# Designing a nanobody against ribosomal protein bL21

The target is large ribosomal subunit protein bL21 from Chitinophagaceae.

Target sequence: MFAVVTIAGQQFRVAKNDELYVHRLSGNEGDKVEFSDVLMTGTDSTIAVGSTVKAVIKAEIVSHEKGDKVLIFKKKRRKGYQKLNGHRQSLTKIKILDIA

Starting nanobody, numbered sequentially rather than by an antibody scheme: QVQLQESGGGLVQAGGSLRLSCAASGHTFSIKYMGWFRQAPGKEREFVGAINWEKGSTSYADSVKDRFTISRDNAKNTVYLEMNNLKPEDTAVYYCAAETRNDYIINRADEYDYWGQGTQVTVSS

Co-folded model of the target and the binder:
Amino acid sequence: MFAVVTIAGQQFRVAKNDELYVHRLSGNEGDKVEFSDVLMTGTDSTIAVGSTVKAVIKAEIVSHEKGDKVLIFKKKRRKGYQKLNGHRQSLTKIKILDIA
Amino acid sequence: QVQLQESGGGLVQAGGSLRLSCAASGHTFSIKYMGWFRQAPGKEREFVGAINWEKGSTSYADSVKDRFTISRDNAKNTVYLEMNNLKPEDTAVYYCAAETRNDYIINRADEYDYWGQGTQVTVSS
Repeated sequence: MFAVVTIAGQQFRVAKNDELYVHRLSGNEGDKVEFSDVLMTGTDSTIAVGSTVKAVIKAEIVSHEKGDKVLIFKKKRRKGYQKLNGHRQSLTKIKILDIA
Repeated sequence: QVQLQESGGGLVQAGGSLRLSCAASGHTFSIKYMGWFRQAPGKEREFVGAINWEKGSTSYADSVKDRFTISRDNAKNTVYLEMNNLKPEDTAVYYCAAETRNDYIINRADEYDYWGQGTQVTVSS
């Protein structure tokens, strides 16, 4: 079974035992979390969509991490020299425990 | 604001069953999750289980899984905790709580905004 779910403003296709990175969530490693904004669920033979979807995504917070550094050119560039500022997204790694 | 009132606690012998009720009133449309917690003397409040208000999906602490069942009566704005095969270690004050902030953490007491007064459950051996 898979589901399409909104987590922290982004949509993900998930299945049981998947691990994925989402935008930073509150909470600590090991906390149980549930996401109820489920847009669809499906199996090999069936698909459910829309407001009749009753499943929730049950997951666990694995870790909080920073993503890859994104380089941004500074607007205060001087002739012959420029300063690069890094920005890294705050991410949370979650493990999908169940779709029910 | 939401008001919660537990009922149904009491004394029961080990192996017995008991059903607790939690009646919700006030702004019940704001409830996202209803949770059950318990606190034994000298211990911290412990998560028992929760139910998604809209969807009816339930989750339980490992210690009570397969023995406890949470359900909701939509017409009465009431959730139930059906406790079966009770053990002396289940003795505690049981609280219902409502989560209204659209948070996704369901098993921590500090995520719940409204609390009932609690009902005593005592399991004798």

Every structure and binding change described here was computed, not measured.

## Mutant 1: Y33N/E54I/S59Y/Y104W

In the starting binder, Y33 and S59 hydrogen-bonded to target E34, S59 also bonded to target K58, and E54 grazed target K54. Binder Y104, in CDR3, lay against target L25, S26, V33 and F35, bonding to S26 and, backbone to backbone, to E34.

Y33N/E54I/S59Y/Y104W seemed to diminish predicted affinity sharply. No reliable binding pose emerged, and no single replacement could be blamed. The starting sequence remained the working design.

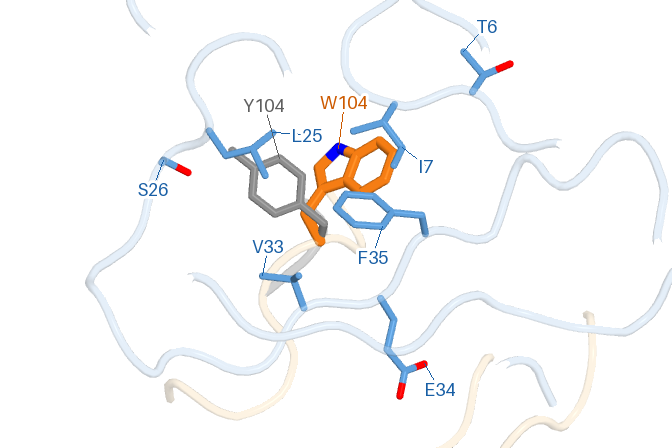
Y104W overlaid on the earlier pose near target L25, S26, V33 and F35, with the old side chain gray, the new one orange and target residues blue. In every panel, a dashed line is a polar contact in that particular model; the discussion ignores those that don't recur across predictions.

## Mutant 2: T58W/I105Y

Binder T58, in CDR2, bonded through its backbone to target K58, while binder I105 brushed target S26, G27 and D31 to V33.

The short version for T58W/I105Y: much worse predicted binding. The mutant could not be placed convincingly on the target. Both replacements added large rings, so crowding was a possible cause.

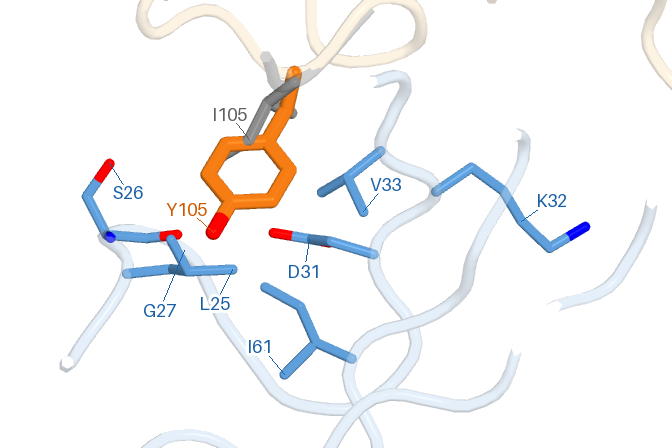
I105Y overlaid on the earlier pose near target S26, G27, D31, K32 and V33.

## Mutant 3: K55H/Y104N/I105L/I106F

Binder K55 bonded to the target backbone at S36, V53 and A55 and rested on K54. In CDR3, Y104 covered target L25, V33 and F35, I105 made only glancing contact, and I106 leaned on target E34.

The predicted call on K55H/Y104N/I105L/I106F was a steep reduction in binding. Its placement was uncertain. Histidine lacks lysine's reach and asparagine lacks tyrosine's broad ring, and either loss may have mattered.

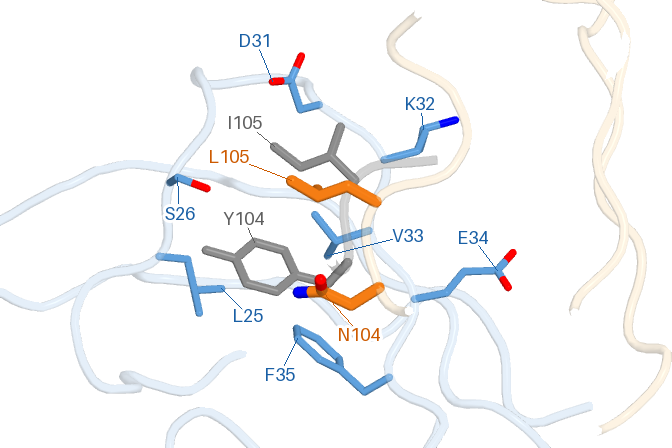
Y104N and I105L overlaid on the earlier pose near target L25, S26, V33 and F35.

## Mutant 4: I106H

Binder I106 rested its nonpolar side chain against target E34.

Consider I106H, which left modelled binding about the same. H106 bonded to the backbone of target E34. Binder S57 took over from S59 in bonding to E34, and binder K55 settled against target V56. Polar contact apparently compensated for the lost packing, but the replacement was not kept.

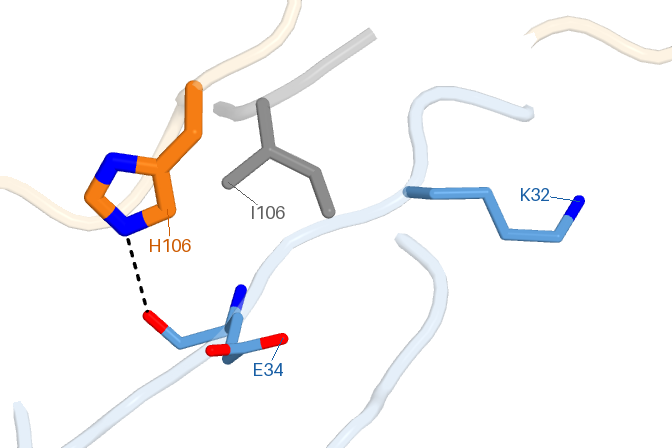
I106H beside target K32 and E34.

## Mutant 5: Y33F/N52R/S57D/Y104F

Binder Y33 bonded to target E34, N52 skimmed target S36 and V56, and S57 rested on V56. Binder Y104 bonded to target S26 while covering L25, V33 and F35.

Once Y33F/N52R/S57D/Y104F was made, the predicted interaction was severely undermined. No dependable complex resulted. Both rings survived without their hydroxyls, so lost hydrogen bonds might explain this, but so might the new charges in CDR2.

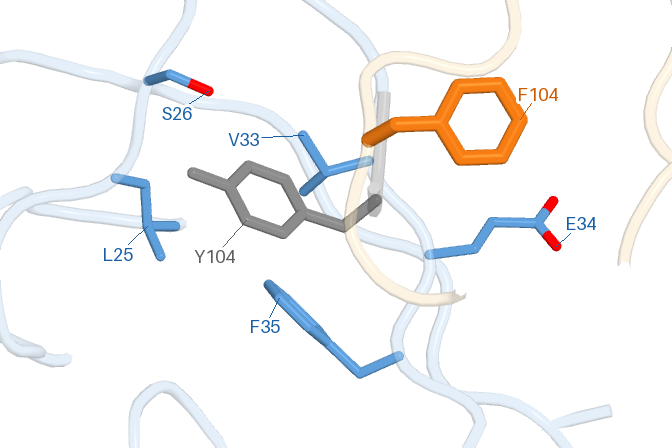
Y104F overlaid on the earlier pose near target L25, S26, V33 and F35.

## Mutant 6: Y33N/N107H

Binder Y33, in CDR1, both packed against and bonded to target E34. Binder N107 lightly touched target K32.

Y33N/N107H appeared to lower computed affinity greatly, leaving no trustworthy pose. Asparagine may have been too short to reach E34 as tyrosine had, although N107H could also have been responsible.

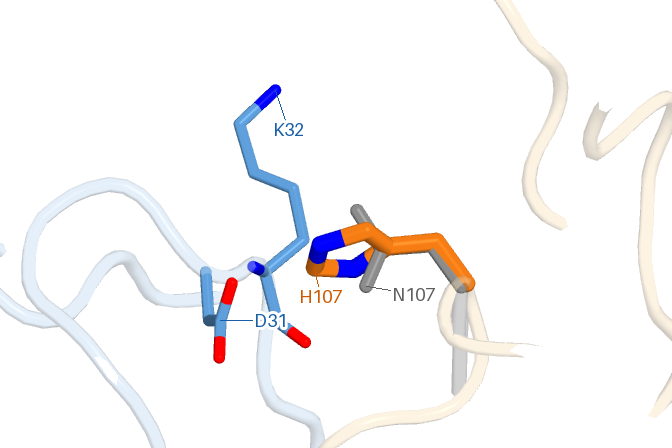
N107H overlaid on the earlier pose near target D31 and K32.

## Mutant 7: N52G/Y104D/I106V/R108T

Binder N52 grazed target S36 and V56, Y104 covered target L25, V33 and F35, I106 leaned on target E34, and R108 formed a salt bridge with target D31.

In short, N52G/Y104D/I106V/R108T gave far worse predicted binding. The binder found no clear position. Removing the salt bridge and offering a carboxylate to a hydrophobic patch were both plausible costs.

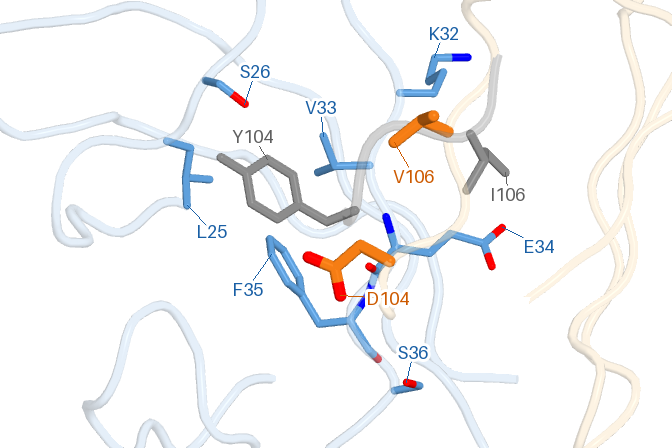
Y104D and I106V overlaid on the earlier pose near target L25, V33, E34 and F35.

## Mutant 8: T58G/E99K

Binder T58 bonded to target K58 through its backbone. Binder E99, in CDR3, had no persistent contact with the target.

The predicted call on T58G/E99K was enhanced binding, and it became the working design. G58 kept the backbone bond, while K99 stayed out of steady contact. The gains lay elsewhere: binder K55 met target V56, binder S57 bonded to target K58, and binder D62 formed a salt bridge with target K32. CDR2 may have settled more favorably, but neither replacement could be credited alone.

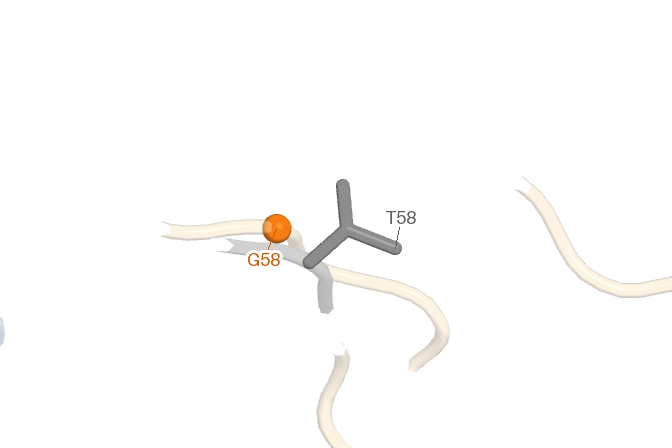
T58G, with no target residue near enough to be drawn.

## Mutant 9: K55R/S59N/I105V/E111A

In the working design, K55 lay against target K54 and V56, S59 bonded to target E34, and I105 rested on target S26. Binder E111 had no steady partner.

Consider K55R/S59N/I105V/E111A, which improved modelled binding and became the working design. R55 kept the packing and bonded to the target backbone at S36, V53 and K54. N59 kept the E34 bond, V105 made only faint contact, and A111 made no lasting one.

Binder F47 now met target K32, and the backbone of binder D103 bonded to target S26. Binder Y104 exchanged its S26 packing and its bond to that backbone for a bond to the backbone of target A8, and the D62 salt bridge disappeared. Arginine can donate to several carbonyls at once, which may have helped, though its share was not isolated.

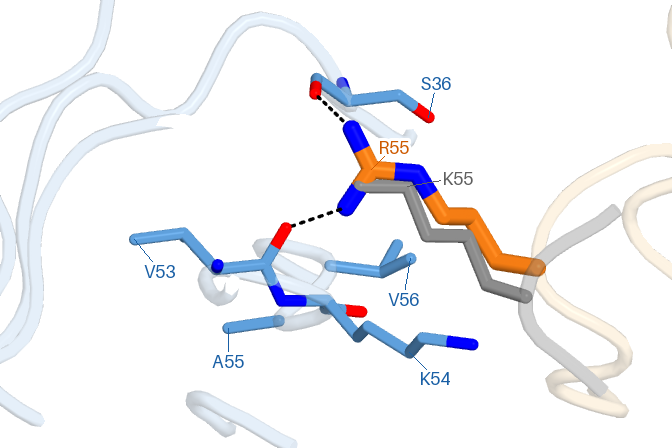
K55R beside target S36, V53, K54, A55 and V56.

## Mutant 10: G58S

Binder G58 held target K58 by a backbone hydrogen bond.

Once G58S was made, the predicted interaction was essentially preserved. S58 kept that bond. Binder N52 and S57 gained bonds to target E34 and binder Y104 packed against target A8, while binder F47 left target K32. The contact here evidently did not require glycine, although G58 stayed in the working design.

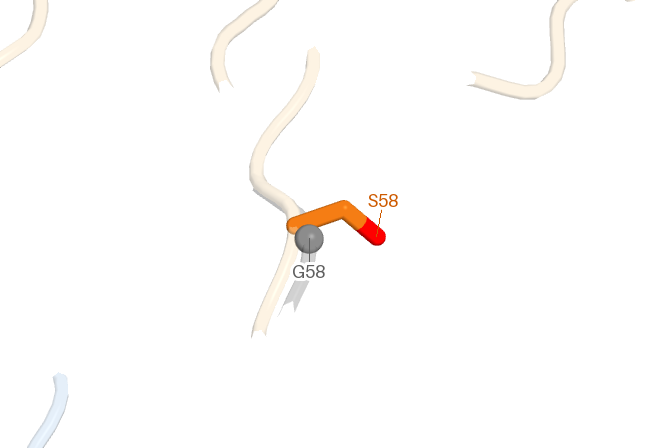
G58S, with no target residue within drawing range.

## Mutant 11: S57T/G58S/Y104E/I106P

Binder S57 rested on target V56, and G58 bonded to target K58. Binder Y104 covered target L25, V33 and F35. Binder I106 packed against target K32 and E34 and paired its backbone with that of K32.

S57T/G58S/Y104E/I106P seemed to cut predicted affinity drastically, and no credible pose remained. G58S had been tolerated alone, so suspicion fell on the others. Glutamate suits a nonpolar patch poorly, and proline lacks the amide hydrogen used in backbone pairing.

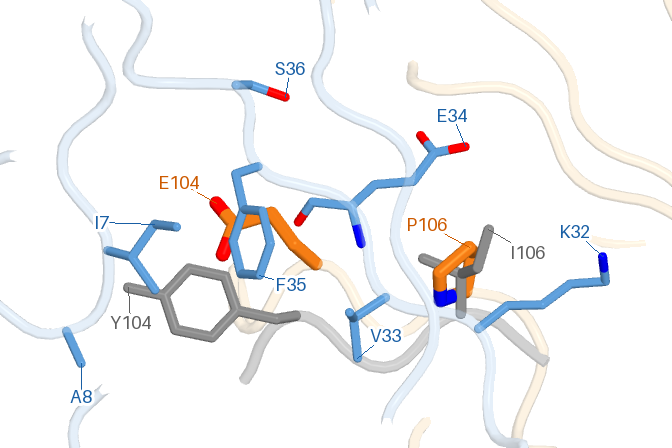
Y104E and I106P overlaid on the earlier pose near target K32, V33, E34 and F35.

## Mutant 12: Y104D

Binder Y104 packed against target L25, V33 and F35 and bonded to the target backbone at A8 and E34.

The short version for Y104D: far worse predicted binding. This replacement alone was enough to leave the pose unresolved. A short, charged aspartate probably could neither cover the hydrophobic patch nor reach target A8, which pointed to the tyrosine as an anchor.

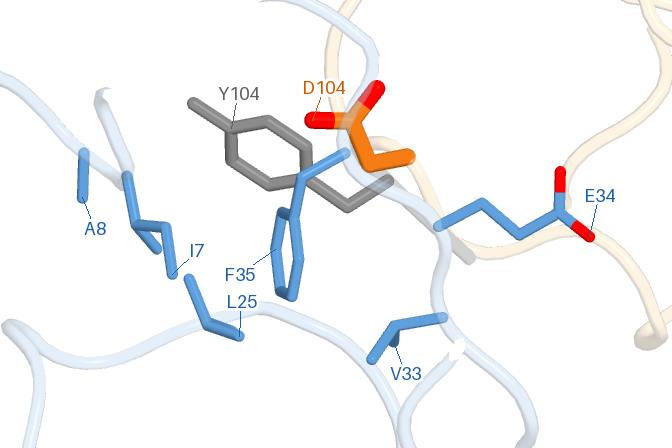
Y104D overlaid on the earlier pose near target A8, L25, V33 and F35.

## Mutant 13: Y33L/S57D/Y104M/V105L

Binder Y33 bonded to target E34, S57 rested on target V56, Y104 covered target L25, V33 and F35, and V105 skimmed target S26 and its neighbors.

The predicted call on Y33L/S57D/Y104M/V105L was heavily reduced binding. The model settled on no firm arrangement. Leucine and methionine kept nonpolar bulk but offered neither a ring nor a hydroxyl, and D57 may have been repelled by target E34. These possibilities could not be separated.

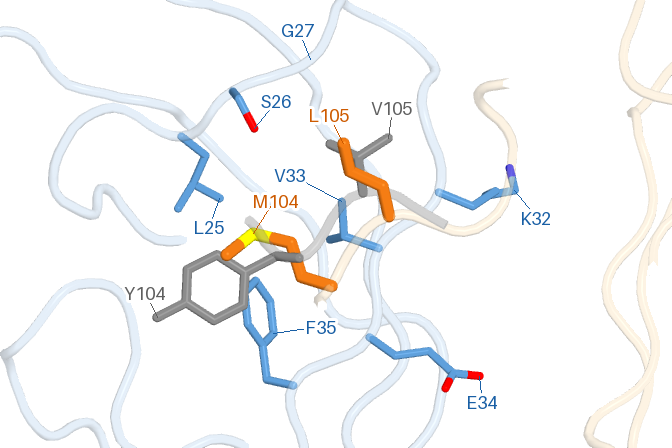
Y104M and V105L near target L25, S26, V33 and F35.

## Mutant 14: N107G

In the working design, N107 packed against target D31 and K32, bonding to D31 and to the backbone of K32.

Consider N107G, which worsened modelled binding and was dropped. G107 made only a backbone bond to target K32. Binder D103 lost its bond to target S26, and binder Y104 traded packing on target V33 for A8. Binder V105 met target S26 and the D62 salt bridge returned, but these gains apparently did not make up for asparagine's packing and its bond to D31.

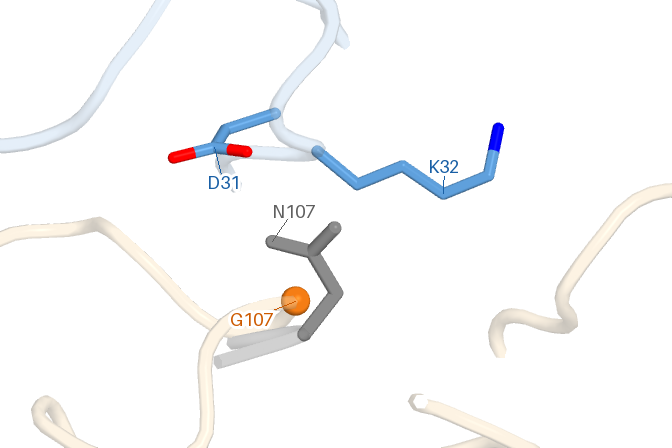
N107G beside target D31 and K32.

## Mutant 15: D103T

Binder D103, in CDR3, bonded through its backbone to target S26.

Once D103T was made, the predicted interaction was strengthened, and this mutant became the working design. T103 only grazed target S26, while binder V105 gained packing against target D31. Removing a charge or adding a branched side chain may have seated the loop better, but the contacts did not clearly explain the gain.

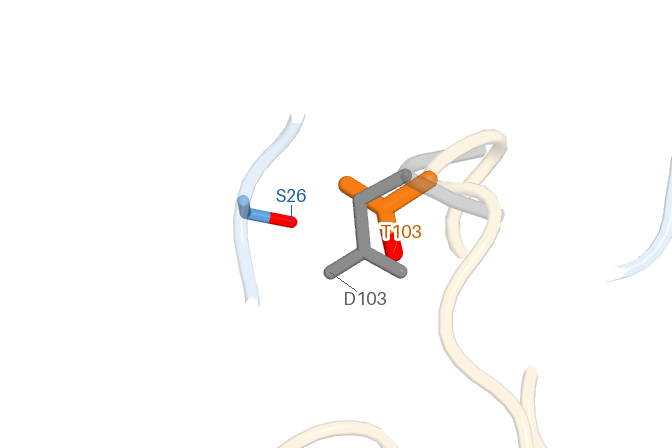
D103T beside target S26.

## Mutant 16: M34I/T100V

Neither binder M34, in CDR1, nor binder T100, in CDR3, touched the target consistently.

M34I/T100V seemed to leave predicted affinity intact. The new side chains also stayed clear of the interface, which probably explained the lack of effect. The pair was not carried forward.

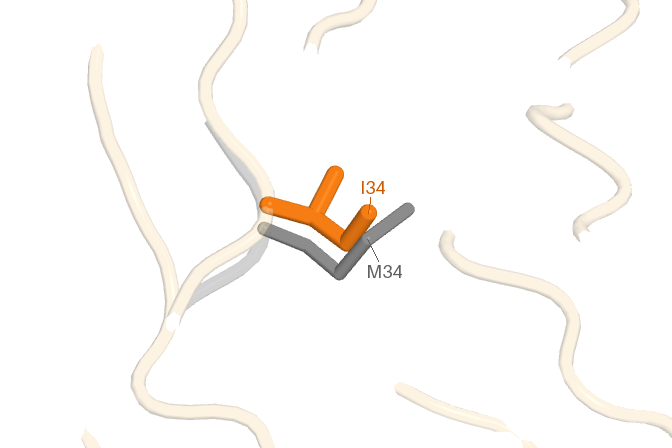
M34I, with no target residue close enough to show.

## Mutant 17: N52H/Y104L

Binder N52 now bonded to target S36. Binder Y104 still covered target L25, V33 and F35 and bonded to the backbone at A8 and E34.

In brief, N52H/Y104L gave much worse predicted binding, with no well-defined pose. Leucine matches the patch's nonpolar character but lacks tyrosine's length and hydroxyl. The bulkier histidine might equally have disturbed the contact with target S36.

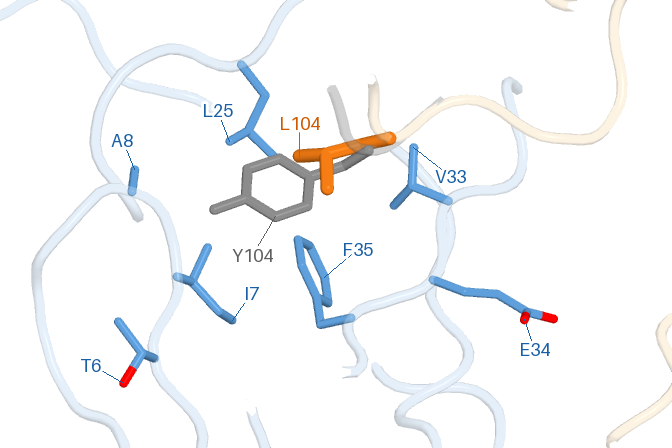
Y104L near target A8, L25, V33 and F35.

## Mutant 18: N59G/T103S/V105E/R108L

Binder N59 bonded to and packed against target E34, T103 brushed target S26, and both V105 and R108 rested on target D31.

The predicted call on N59G/T103S/V105E/R108L was greatly reduced binding. The binder adopted a different pose. E105 lay on target L25, V33 and F35, the patch binder Y104 had occupied, and bonded to target S26. L108 moved onto target V33, G59 only grazed target V56, and S103 brushed the region around target A8 and L25. CDR3 appeared to have slipped along the target, leaving a charged residue on a nonpolar surface.

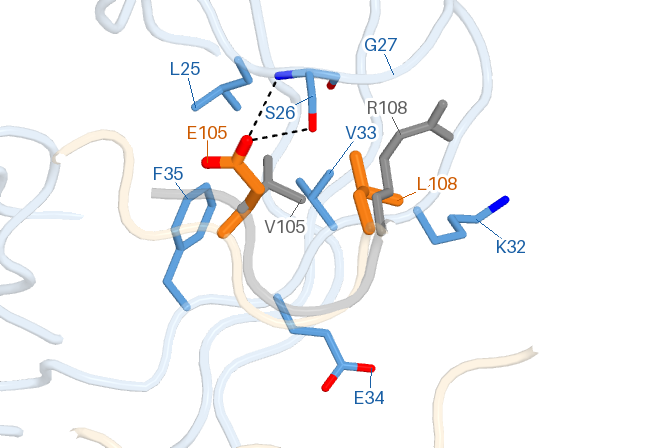
V105E and R108L near target L25, S26, V33 and F35, with the old binder overlaid on the new pose.

## The final design

The best design was mutant 15, which carried K55R/T58G/S59N/E99K/D103T/I105V/E111A. Its predicted binding was far better than that of the start, and its interface was modelled with confidence.

Final sequence: QVQLQESGGGLVQAGGSLRLSCAASGHTFSIKYMGWFRQAPGKEREFVGAINWERGSGNYADSVKDRFTISRDNAKNTVYLEMNNLKPEDTAVYYCAAKTRNTYVINRADAYDYWGQGTQVTVSS

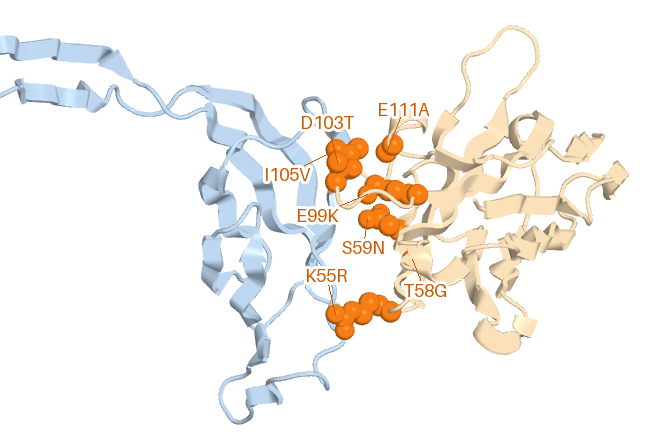
The final complex, with the target pale blue, the binder pale orange and side chains that differ from the start as orange spheres.

## What the predictions favor

The predictions favor a CDR3 lying along the target strand from D31 to F35. Binder position 104 is best left as tyrosine, covering target L25, V33 and F35 and reaching the backbone of A8. Every mutant that replaced it fared far worse, though only aspartate was tested alone. Binder 106 needs to keep its backbone pairing with target K32, and histidine was tolerated there in the starting design. Asparagine at 107 is preferred to glycine for holding target D31 and K32, flanked by V105 and R108 on D31. Threonine is preferred to aspartate at 103.

Target E34 is served by hydrogen-bond donors, binder Y33 and N59, while binder F47 and the backbone of Y60 meet target K32. In CDR2, the favored arrangement has N52 and a long, basic R55 bonding to target S36, S57 resting on target V56, and glycine or serine at 58 bonding through its backbone to target K58.

The predictions argue against putting charge on the hydrophobic patch or stripping the side chain from binder 107. Replacing binder Y33, placing proline at 106 and adding large rings at 58 or 105 also look risky, although those changes were only tried alongside others.